The starting design is a 67-residue helical minibinder against a Radical SAM core domain-containing protein from the Terrabacteria group.

Target sequence: MTVSTVGLVPAMRRLAGEGLSVTLALSLHAPDDELRDELVPVNQRWKVAEVLDAAWDYASRTGRRVSVEYAMIRDVNDQPWRADLLGRLLSGRLAHVNLIPLNPTPGSRWDASPKPVEREFVRRLREAGVSTTVRDTRGGR

Starting binder: QDFLRFYFYLIQLFELLSEEEAKEKFFKLAEIHGIHDKEEIERIFEEGKELYKKGGLEAFFKLIRNQ

Computed backbone of the complex, before any changes:
């Protein structure tokens, strides 16, 4: 079973102590505070470093790997330097990166990252020693 | 269950944001995760809101323990 968080640190620390058999999925979507402050408003209260510290607390207390969720958004968060930064932040940690290609809906202002950009993002994360997969979307309905 | 993963997220949104802001953010997140049926997204949102009213994180932990 998987539960998702945007990085409300007190809730993450509460979950770590509950003795539940769940995987924590952190909706990170950016490795830098400049972008994450814009994409994920909770980042204004708990910065990337604090959110990741809570993720590592979860992993340490539960023995469970944290899934780091990262939507691949064309020209927003898919730059190679962000892959490098994410790799540095996660290297050596009990974590897995799940890259989520967008499946754009009609009228969405966001577009999916091009496949070559996605592949380079994956390559850089893996070179940093970070376990990474690209998740298929659930499909349109 | 996929919808259970979103209740923890929704409770966090309701702690931080107005209902209208939480709904806007949740719809964007749901689309990122591949849920495109707007009626389904609305239903999950309303279920998370009811769970928040019942007791927030405590209600969520009880729900998960009964799974």
């Amino acid at each position: 079973m998987t539960v998702s968080t945007v990085g409300l640190v007190p809730a993450m620390r509460r979950l770590a102590g509950e003795g539940l058999s769940v995987t924590l999925a952190l909706s990170l979507h950016a490795p830098d505070d400049e972008l994450r402050d814009e994409l994920v408003p909770v980042n204004q209260r708990w910065k990337v470093a604090e959110v990741l510290d809570a993720a590592w607390d979860y992993a340490s207390r539960t023995g469970r790997r944290v899934s780091v969720e990262y939507a691949m958004i064309r020209d927003v968060n898919d730059q190679p330097w962000r892959a490098d930064l994410l790799g540095r932040l996660l290297s050596g940690r009990l974590a897995h990166v799940n890259l989520i290609p967008l499946n754009p809906t009609p009228g969405s202002r966001w577009d999916a990252s091009p496949k070559p950009v996605e592949r380079e993002f994956v390559r850089r994360l893996r070179e940093a020693g970070v376990s990474t997969t690209v998740r298929d979307t659930r499909g349109g309905r | 269950q996929d919808f259970l993963r979103f209740y923890f997220y929704l409770i966090q949104l309701f702690e931080l944001l107005s209902e209208e802001e939480a709904k806007e953010k949740f719809f964007k997140l749901a689309e990122i995760h591949g849920i495109h049926d707007k009626e389904e997204i609305e239903r999950i949102f309303e279920e998370g809101k009811e769970l928040y009213k019942k007791g927030g994180l405590e209600a969520f932990f009880k729900l998960i323990r009964n799974q």

The binder's first helix lies along the target's N-terminal segment, where binder Arg5 and Tyr9 form backbone hydrogen bonds with target Ser4. Helix 4 covers target Ala11, Leu15 and Leu20 and forms salt bridges with target Arg14 and Glu18. Helix 2 reaches target Pro41, Ile100 and Trp110. All structures and outcomes here are computed, with each predicted complex scored at its interface; nothing is measured. Mutations are always in the binder, and each variant is built from and compared with the incumbent, the best design so far.

## Variant 1: K25Q

Lys25, on binder helix 2, rests against target Pro41. The mutation is expected to enhance affinity, and this variant becomes the incumbent. Gln25 keeps the proline contact, while binder Leu16 gains target Trp46 and binder Tyr9 and Gln12 lose some contacts. These mixed changes offer no clear explanation.

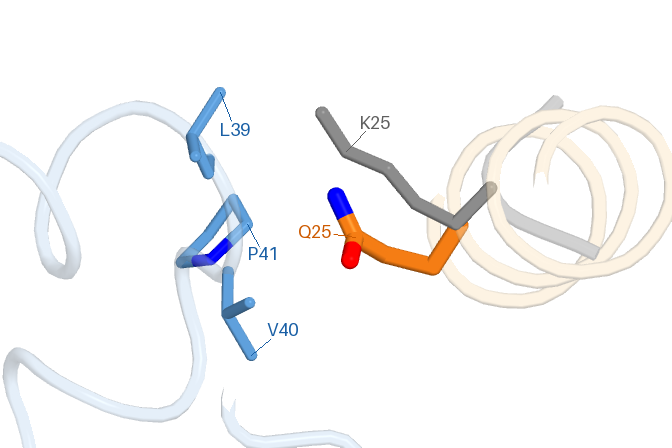
K25Q, with the old side chain gray, the new one orange, and target Leu39, Val40 and Pro41 blue. Dashes in these pictures mark polar contacts in a single prediction; a bond that most other predictions lack is treated as absent in the text.

## Variant 2: Q12F, K28Y, Q67E

Gln12, on helix 1, hydrogen-bonds to target Thr5 and touches target Leu8 and Ala11. Binder Lys28 has no steady partner, and binder Gln67 touches target Met1. The variant is inferior by the score, and its placement is uncertain. Losing the polar group at position 12 may contribute, but the mutations are not separated.

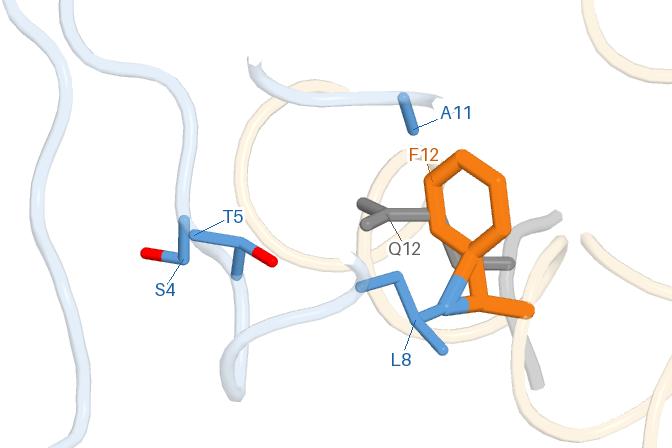
Q12F beside target Ser4, Thr5, Leu8 and Ala11.

## Variant 3: L4M, Q25Y, G34N

Binder Leu4 and Gln25 touch target Met1 and Pro41 respectively, while Gly34, in a binder loop, has no stable contact. Predicted binding is about the same, so the incumbent stays. Met4 and Tyr25 keep the old partners, and Asn34 hydrogen-bonds to the target backbone at Pro101 and Asn103. Those bonds may only repay the cost of displacing water.

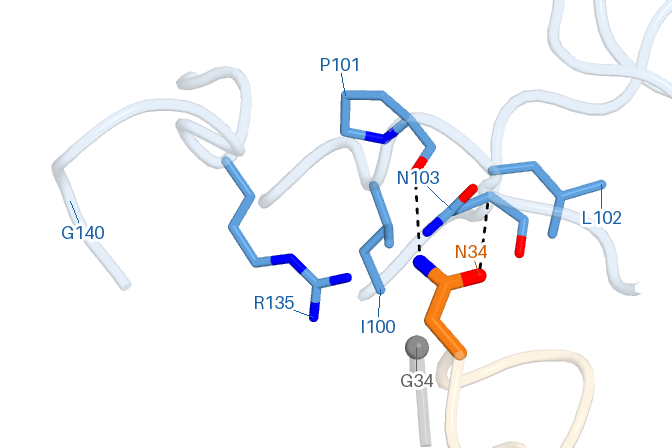
G34N near target Pro101, Leu102 and Asn103.

## Variant 4: I32R

In the incumbent, Ile32 of helix 2 nestles against target His29, Ala71 and Trp110. Arginine here is predicted to diminish binding. Only the tryptophan contact survives, suggesting that a long, charged side chain fits this largely nonpolar patch poorly.

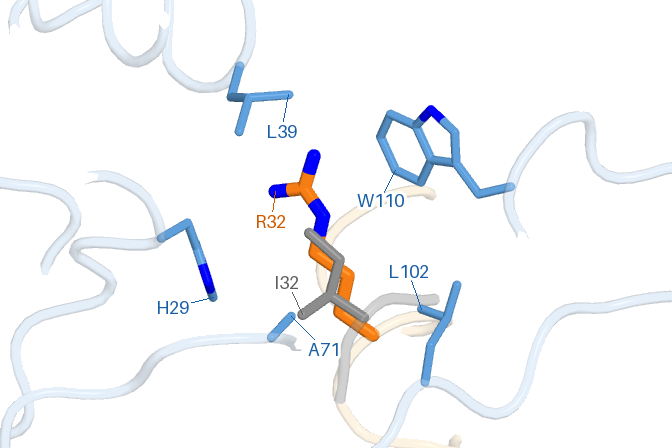
I32R among target His29, Ala71 and Trp110.

## Variant 5: L4A

Leu4, early in helix 1, leans on target Met1. Shortening it leaves expected affinity essentially unchanged, and the mutation is not kept. Alanine only grazes the methionine, so this contact probably contributes little.

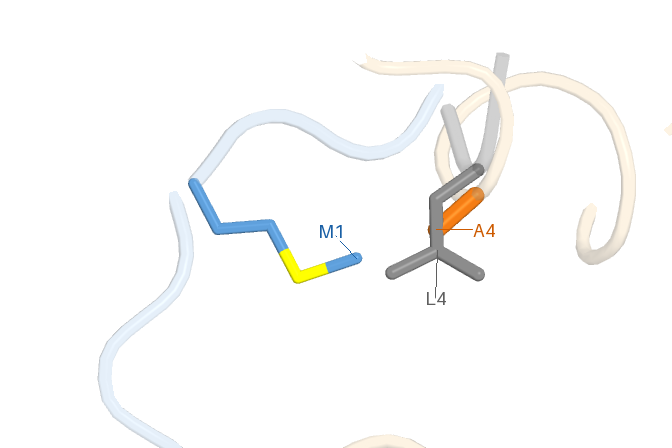
L4A next to target Met1.

## Variant 6: F61H

Phe61, on helix 4, lies against target Arg14, Leu15 and Glu18. The mutation is expected to reduce affinity. No reliable pose emerges, but the smaller, more polar histidine is plausibly a poorer cover for the leucine and the aliphatic stems of its charged neighbours.

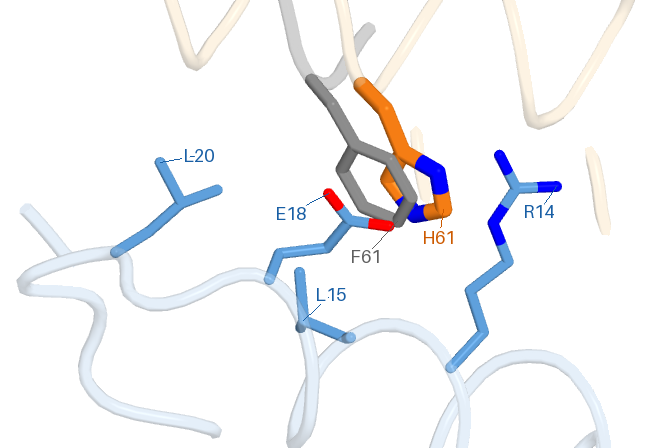
F61H with target Arg14, Leu15, Glu18 and Leu20.

## Variant 7: R5M

Binder Arg5 touches target Thr2 and Val3 and bonds to target Ser4, though it sits near the like-charged target Arg135. Methionine is inferior by the score. It keeps the backbone-to-backbone bond with Ser4 but loses the additional hydrogen bond and the Thr2 contact, which apparently outweighs any relief from repulsion.

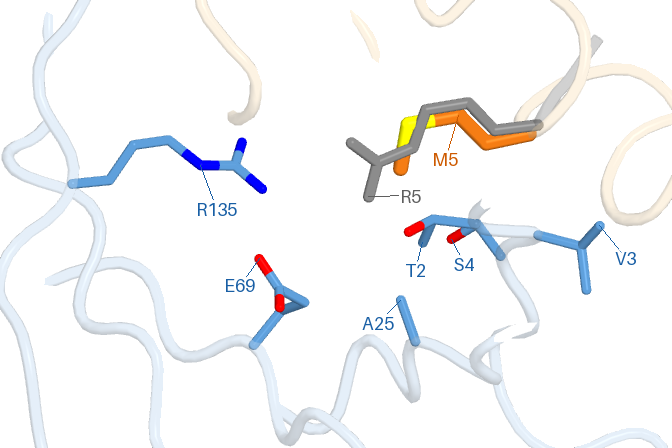
R5M beside target Thr2, Val3, Ser4 and Arg135.

## Variant 8: Q12Y, L57I, I64W

Binder Gln12 bonds to target Thr5. On helix 4, Leu57 touches target Ala11, and Ile64 touches target Met1 and Leu20. Together the mutations are predicted to diminish binding. The binder cannot be placed with confidence; either new aromatic ring could crowd the interface.

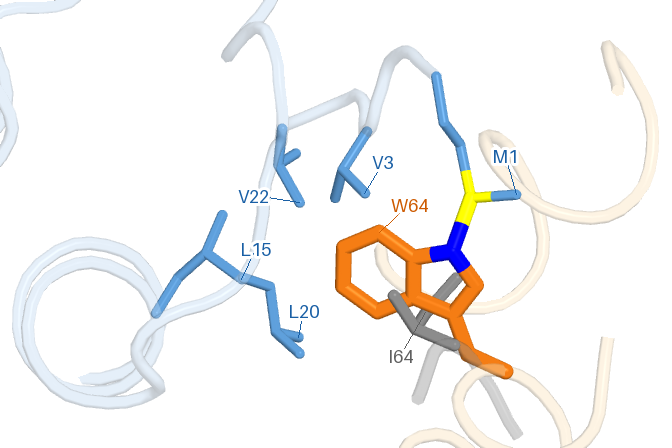
I64W among target Met1, Val3, Leu15 and Leu20.

## Variant 9: K28Y

Lys28, on helix 2, makes no lasting contact with the target. The variant scores about level with the incumbent, which stays. Tyrosine merely brushes target Trp110. Its neutrality suggests that variant 2 suffers mainly from its other mutations.

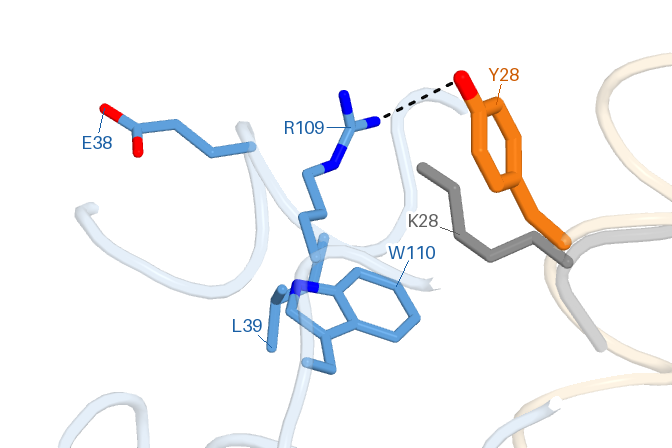
K28Y near target Leu39 and Trp110.

## Variant 10: Q12E

Binder Gln12 bonds to target Thr5 and touches target Leu8 and Ala11, where a strand turns into a helix. Glutamate is predicted to boost binding greatly, making this the new incumbent. Glu12 keeps the Thr5 bond and adds hydrogen bonds to the target backbone at Val6 and Leu8. A carboxylate accepts hydrogen bonds through both oxygens, so it likely suits the loop's backbone NH groups better than a neutral amide does.

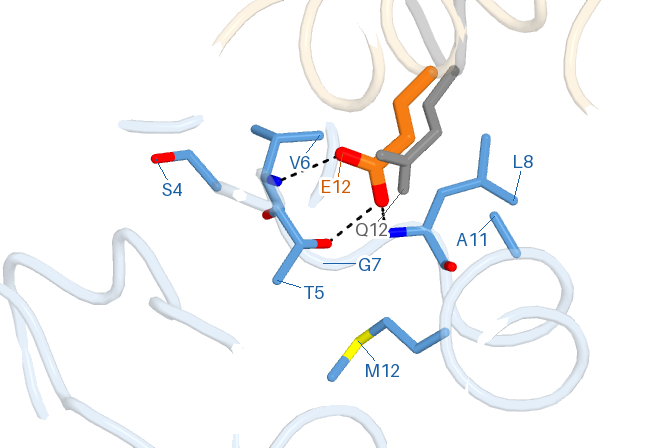
Q12E beside target Thr5, Val6, Gly7 and Leu8.

## Variant 11: K62E

Lys62, on helix 4, has no regular target partner. Reversing its charge makes little difference to expected affinity and is not carried forward. Glu62 also stays unengaged, and binder Arg65 loses contacts with target Leu20 and the Glu18 backbone at no evident cost.

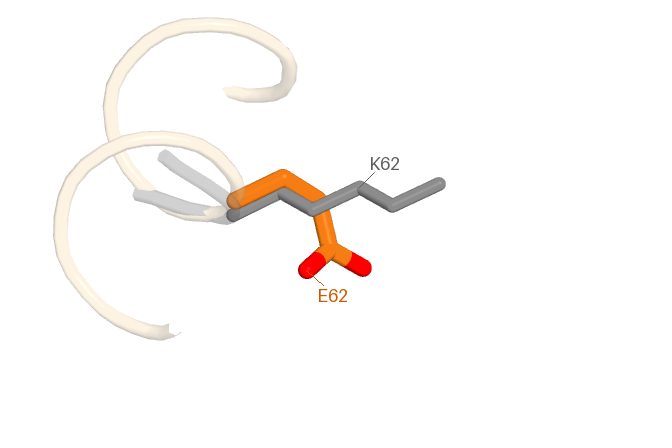
K62E, with no target residue close enough to draw.

## Variant 12: G34A

Gly34, in the loop after helix 2, has no steady hold on the target. The score hardly moves, and the incumbent stands. Ala34 skims target Asn103, while binder Glu31 trades contact with target Thr105 for a hydrogen bond to target Ser108. The position seems tolerant of small substitutions.

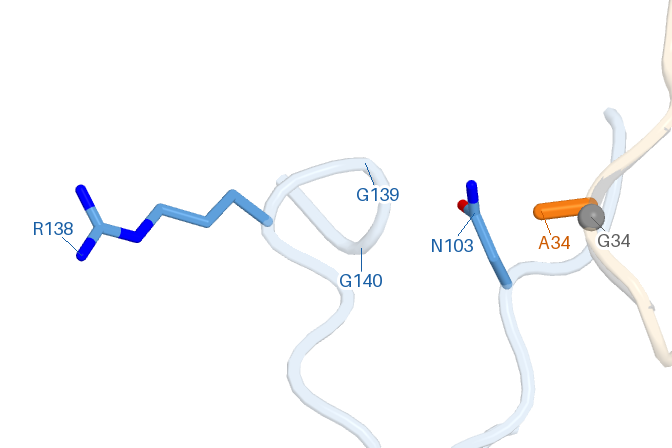
G34A near target Asn103, Arg138 and Gly140.

## Variant 13: E12D

Binder Glu12 bonds to target Thr5 and the backbone of target Val6 and Leu8. Aspartate is expected to reduce affinity sharply. It retains the Thr5 and Val6 bonds but loses the one to Leu8. The charge is unchanged and the chain one methylene shorter, so reach appears to matter.

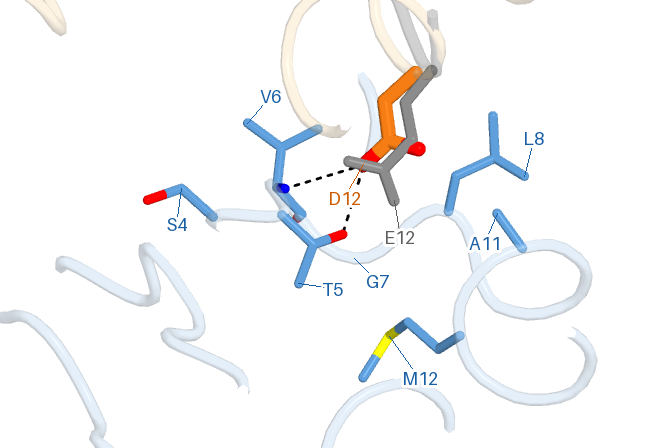
E12D with target Thr5, Val6 and Leu8.

## Variant 14: Y9F, E12Q, Q25K

Binder Tyr9 lies along target Ser4, Thr5 and Val6. The other mutations restore the starting residues facing the target's Val6 loop and Pro41. This variant is far inferior by the score. Phe9 keeps its backbone bond but packs only against Val6, Gln12 lacks the bonds to the loop backbone, and Lys25 scarcely reaches Pro41. Undoing earlier gains could explain the drop, leaving the effect of Y9F unknown.

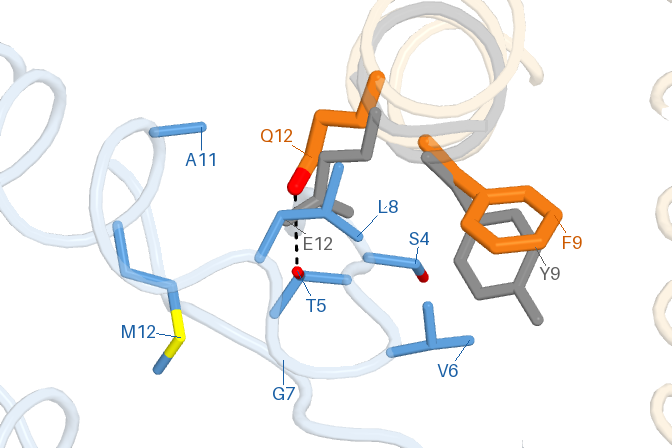
E12Q and Y9F along target Ser4, Thr5, Val6 and Leu8.

## Variant 15: H33F, E40N, E58Y

Binder His33 has a backbone hydrogen bond with target Arg135, binder Glu40 has no steady contact, and binder Glu58 forms a salt bridge with target Arg14. Predicted binding is little changed, and none is kept. Phe33 meets target Ile100, Asn40 stays free, and Tyr58 only grazes Arg14. The salt bridge may be dispensable, or the new packing may offset its loss.

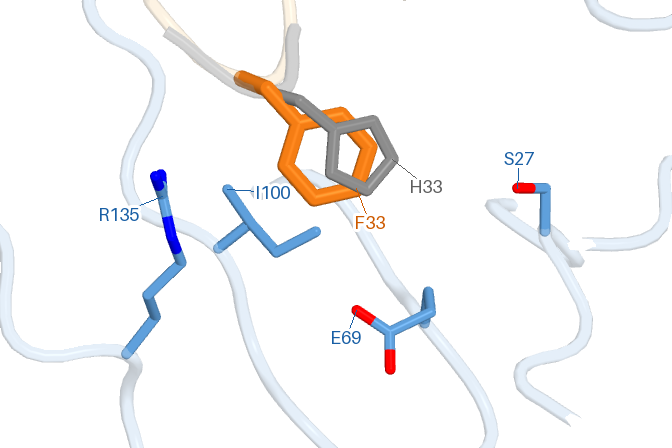
H33F near target Ile100 and Arg135.

## Variant 16: E12W

Binder Glu12 sits against target Thr5, Val6 and Leu8, hydrogen-bonding to each. Tryptophan is predicted to diminish binding severely. It lies on target Ala11 and Arg14 instead, the binder shifts, and the backbone bonds to target Ser4 disappear. The bulky ring probably cannot fit where the carboxylate does.

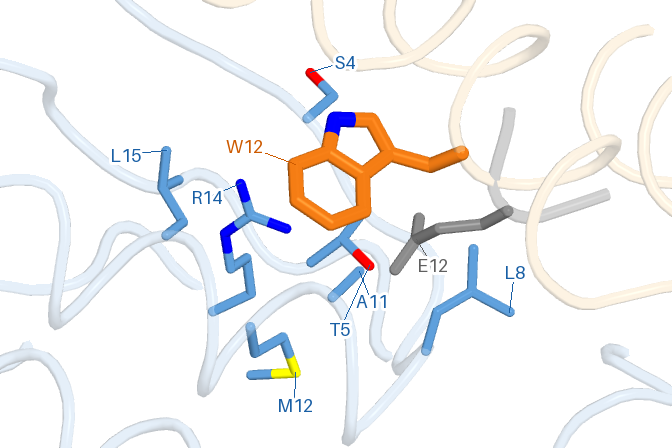
E12W with target Thr5, Leu8, Ala11 and Arg14.

## Variant 17: E12R, I32L, F61M

Binder Glu12 holds the target's Val6 loop, binder Ile32 touches target Ala71, and binder Phe61 covers target Arg14, Leu15 and Glu18. The combination is expected to reduce affinity greatly and gives no trustworthy pose. Arginine would offer donors where acceptors seem needed, though the other mutations may share responsibility.

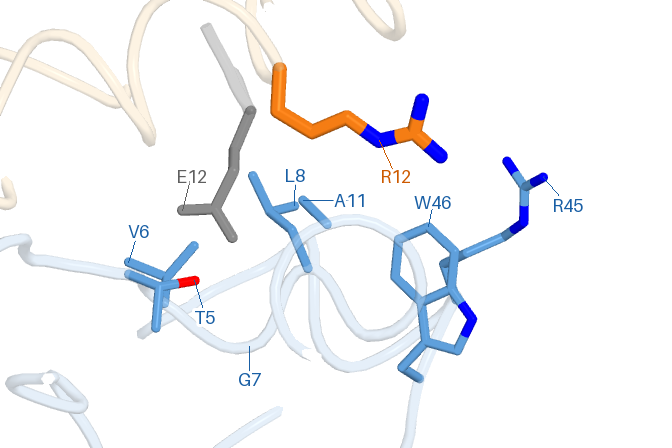
E12R near target Thr5, Val6, Leu8 and Arg45.

## Variant 18: E15F, L16V, K28W

On helix 1, Glu15 touches target Leu8, and Leu16 touches target Leu8, Val42 and Trp46. Binder Lys28 remains without a steady partner. The variant is superior by the score and becomes the incumbent. Phe15 and Val16 keep the same partners, Trp28 settles on target His29 and Trp110, and binder Gln25 gains a hydrogen bond to the backbone of target Leu39. Greater nonpolar burial is a plausible reason, but no single mutation can be credited.

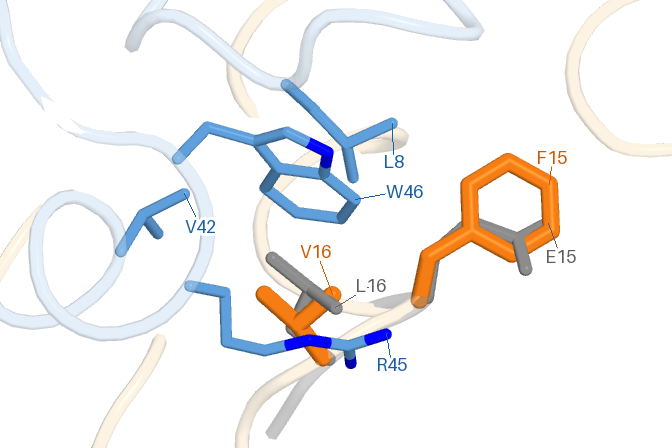
L16V and E15F with target Leu8, Val42, Arg45 and Trp46.

## What the target favors

The best design overall is variant 18: QDFLRFYFYLIELFFVLSEEEAKEQFFWLAEIHGIHDKEEIERIFEEGKELYKKGGLEAFFKLIRNQ

It carries Q12E, E15F, L16V, K25Q and K28W, is far superior to the start by the score, and has a confidently predicted interface.

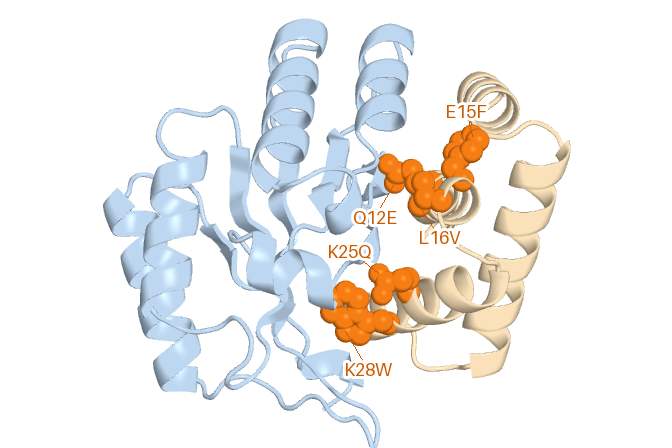
The whole final complex, with the target pale blue, the binder pale orange, and side chains that differ from the start as orange spheres.

Above all, the predictions favor glutamate at binder position 12, a hydrogen-bond acceptor long enough to reach target Thr5 and the backbone of both Val6 and Leu8. Beside it, binder Arg5 and Tyr9 hold target Ser4 through their backbones, with arginine preferred over methionine at position 5.

Nonpolar packing surrounds this polar centre. The predictions favor binder Phe61 over target Leu15 and binder Ile32 against target Ala71; binder Phe8 also packs broadly, though it is never varied. Glutamine is preferred over lysine at position 25, and binder Phe15, Val16 and Trp28 are favored as a set. The changes tried at binder positions 4, 34 and 62 offer little.

The predictions argue against shortening, neutralizing or enlarging Glu12, and against placing charged or polar side chains at binder positions 32 and 61.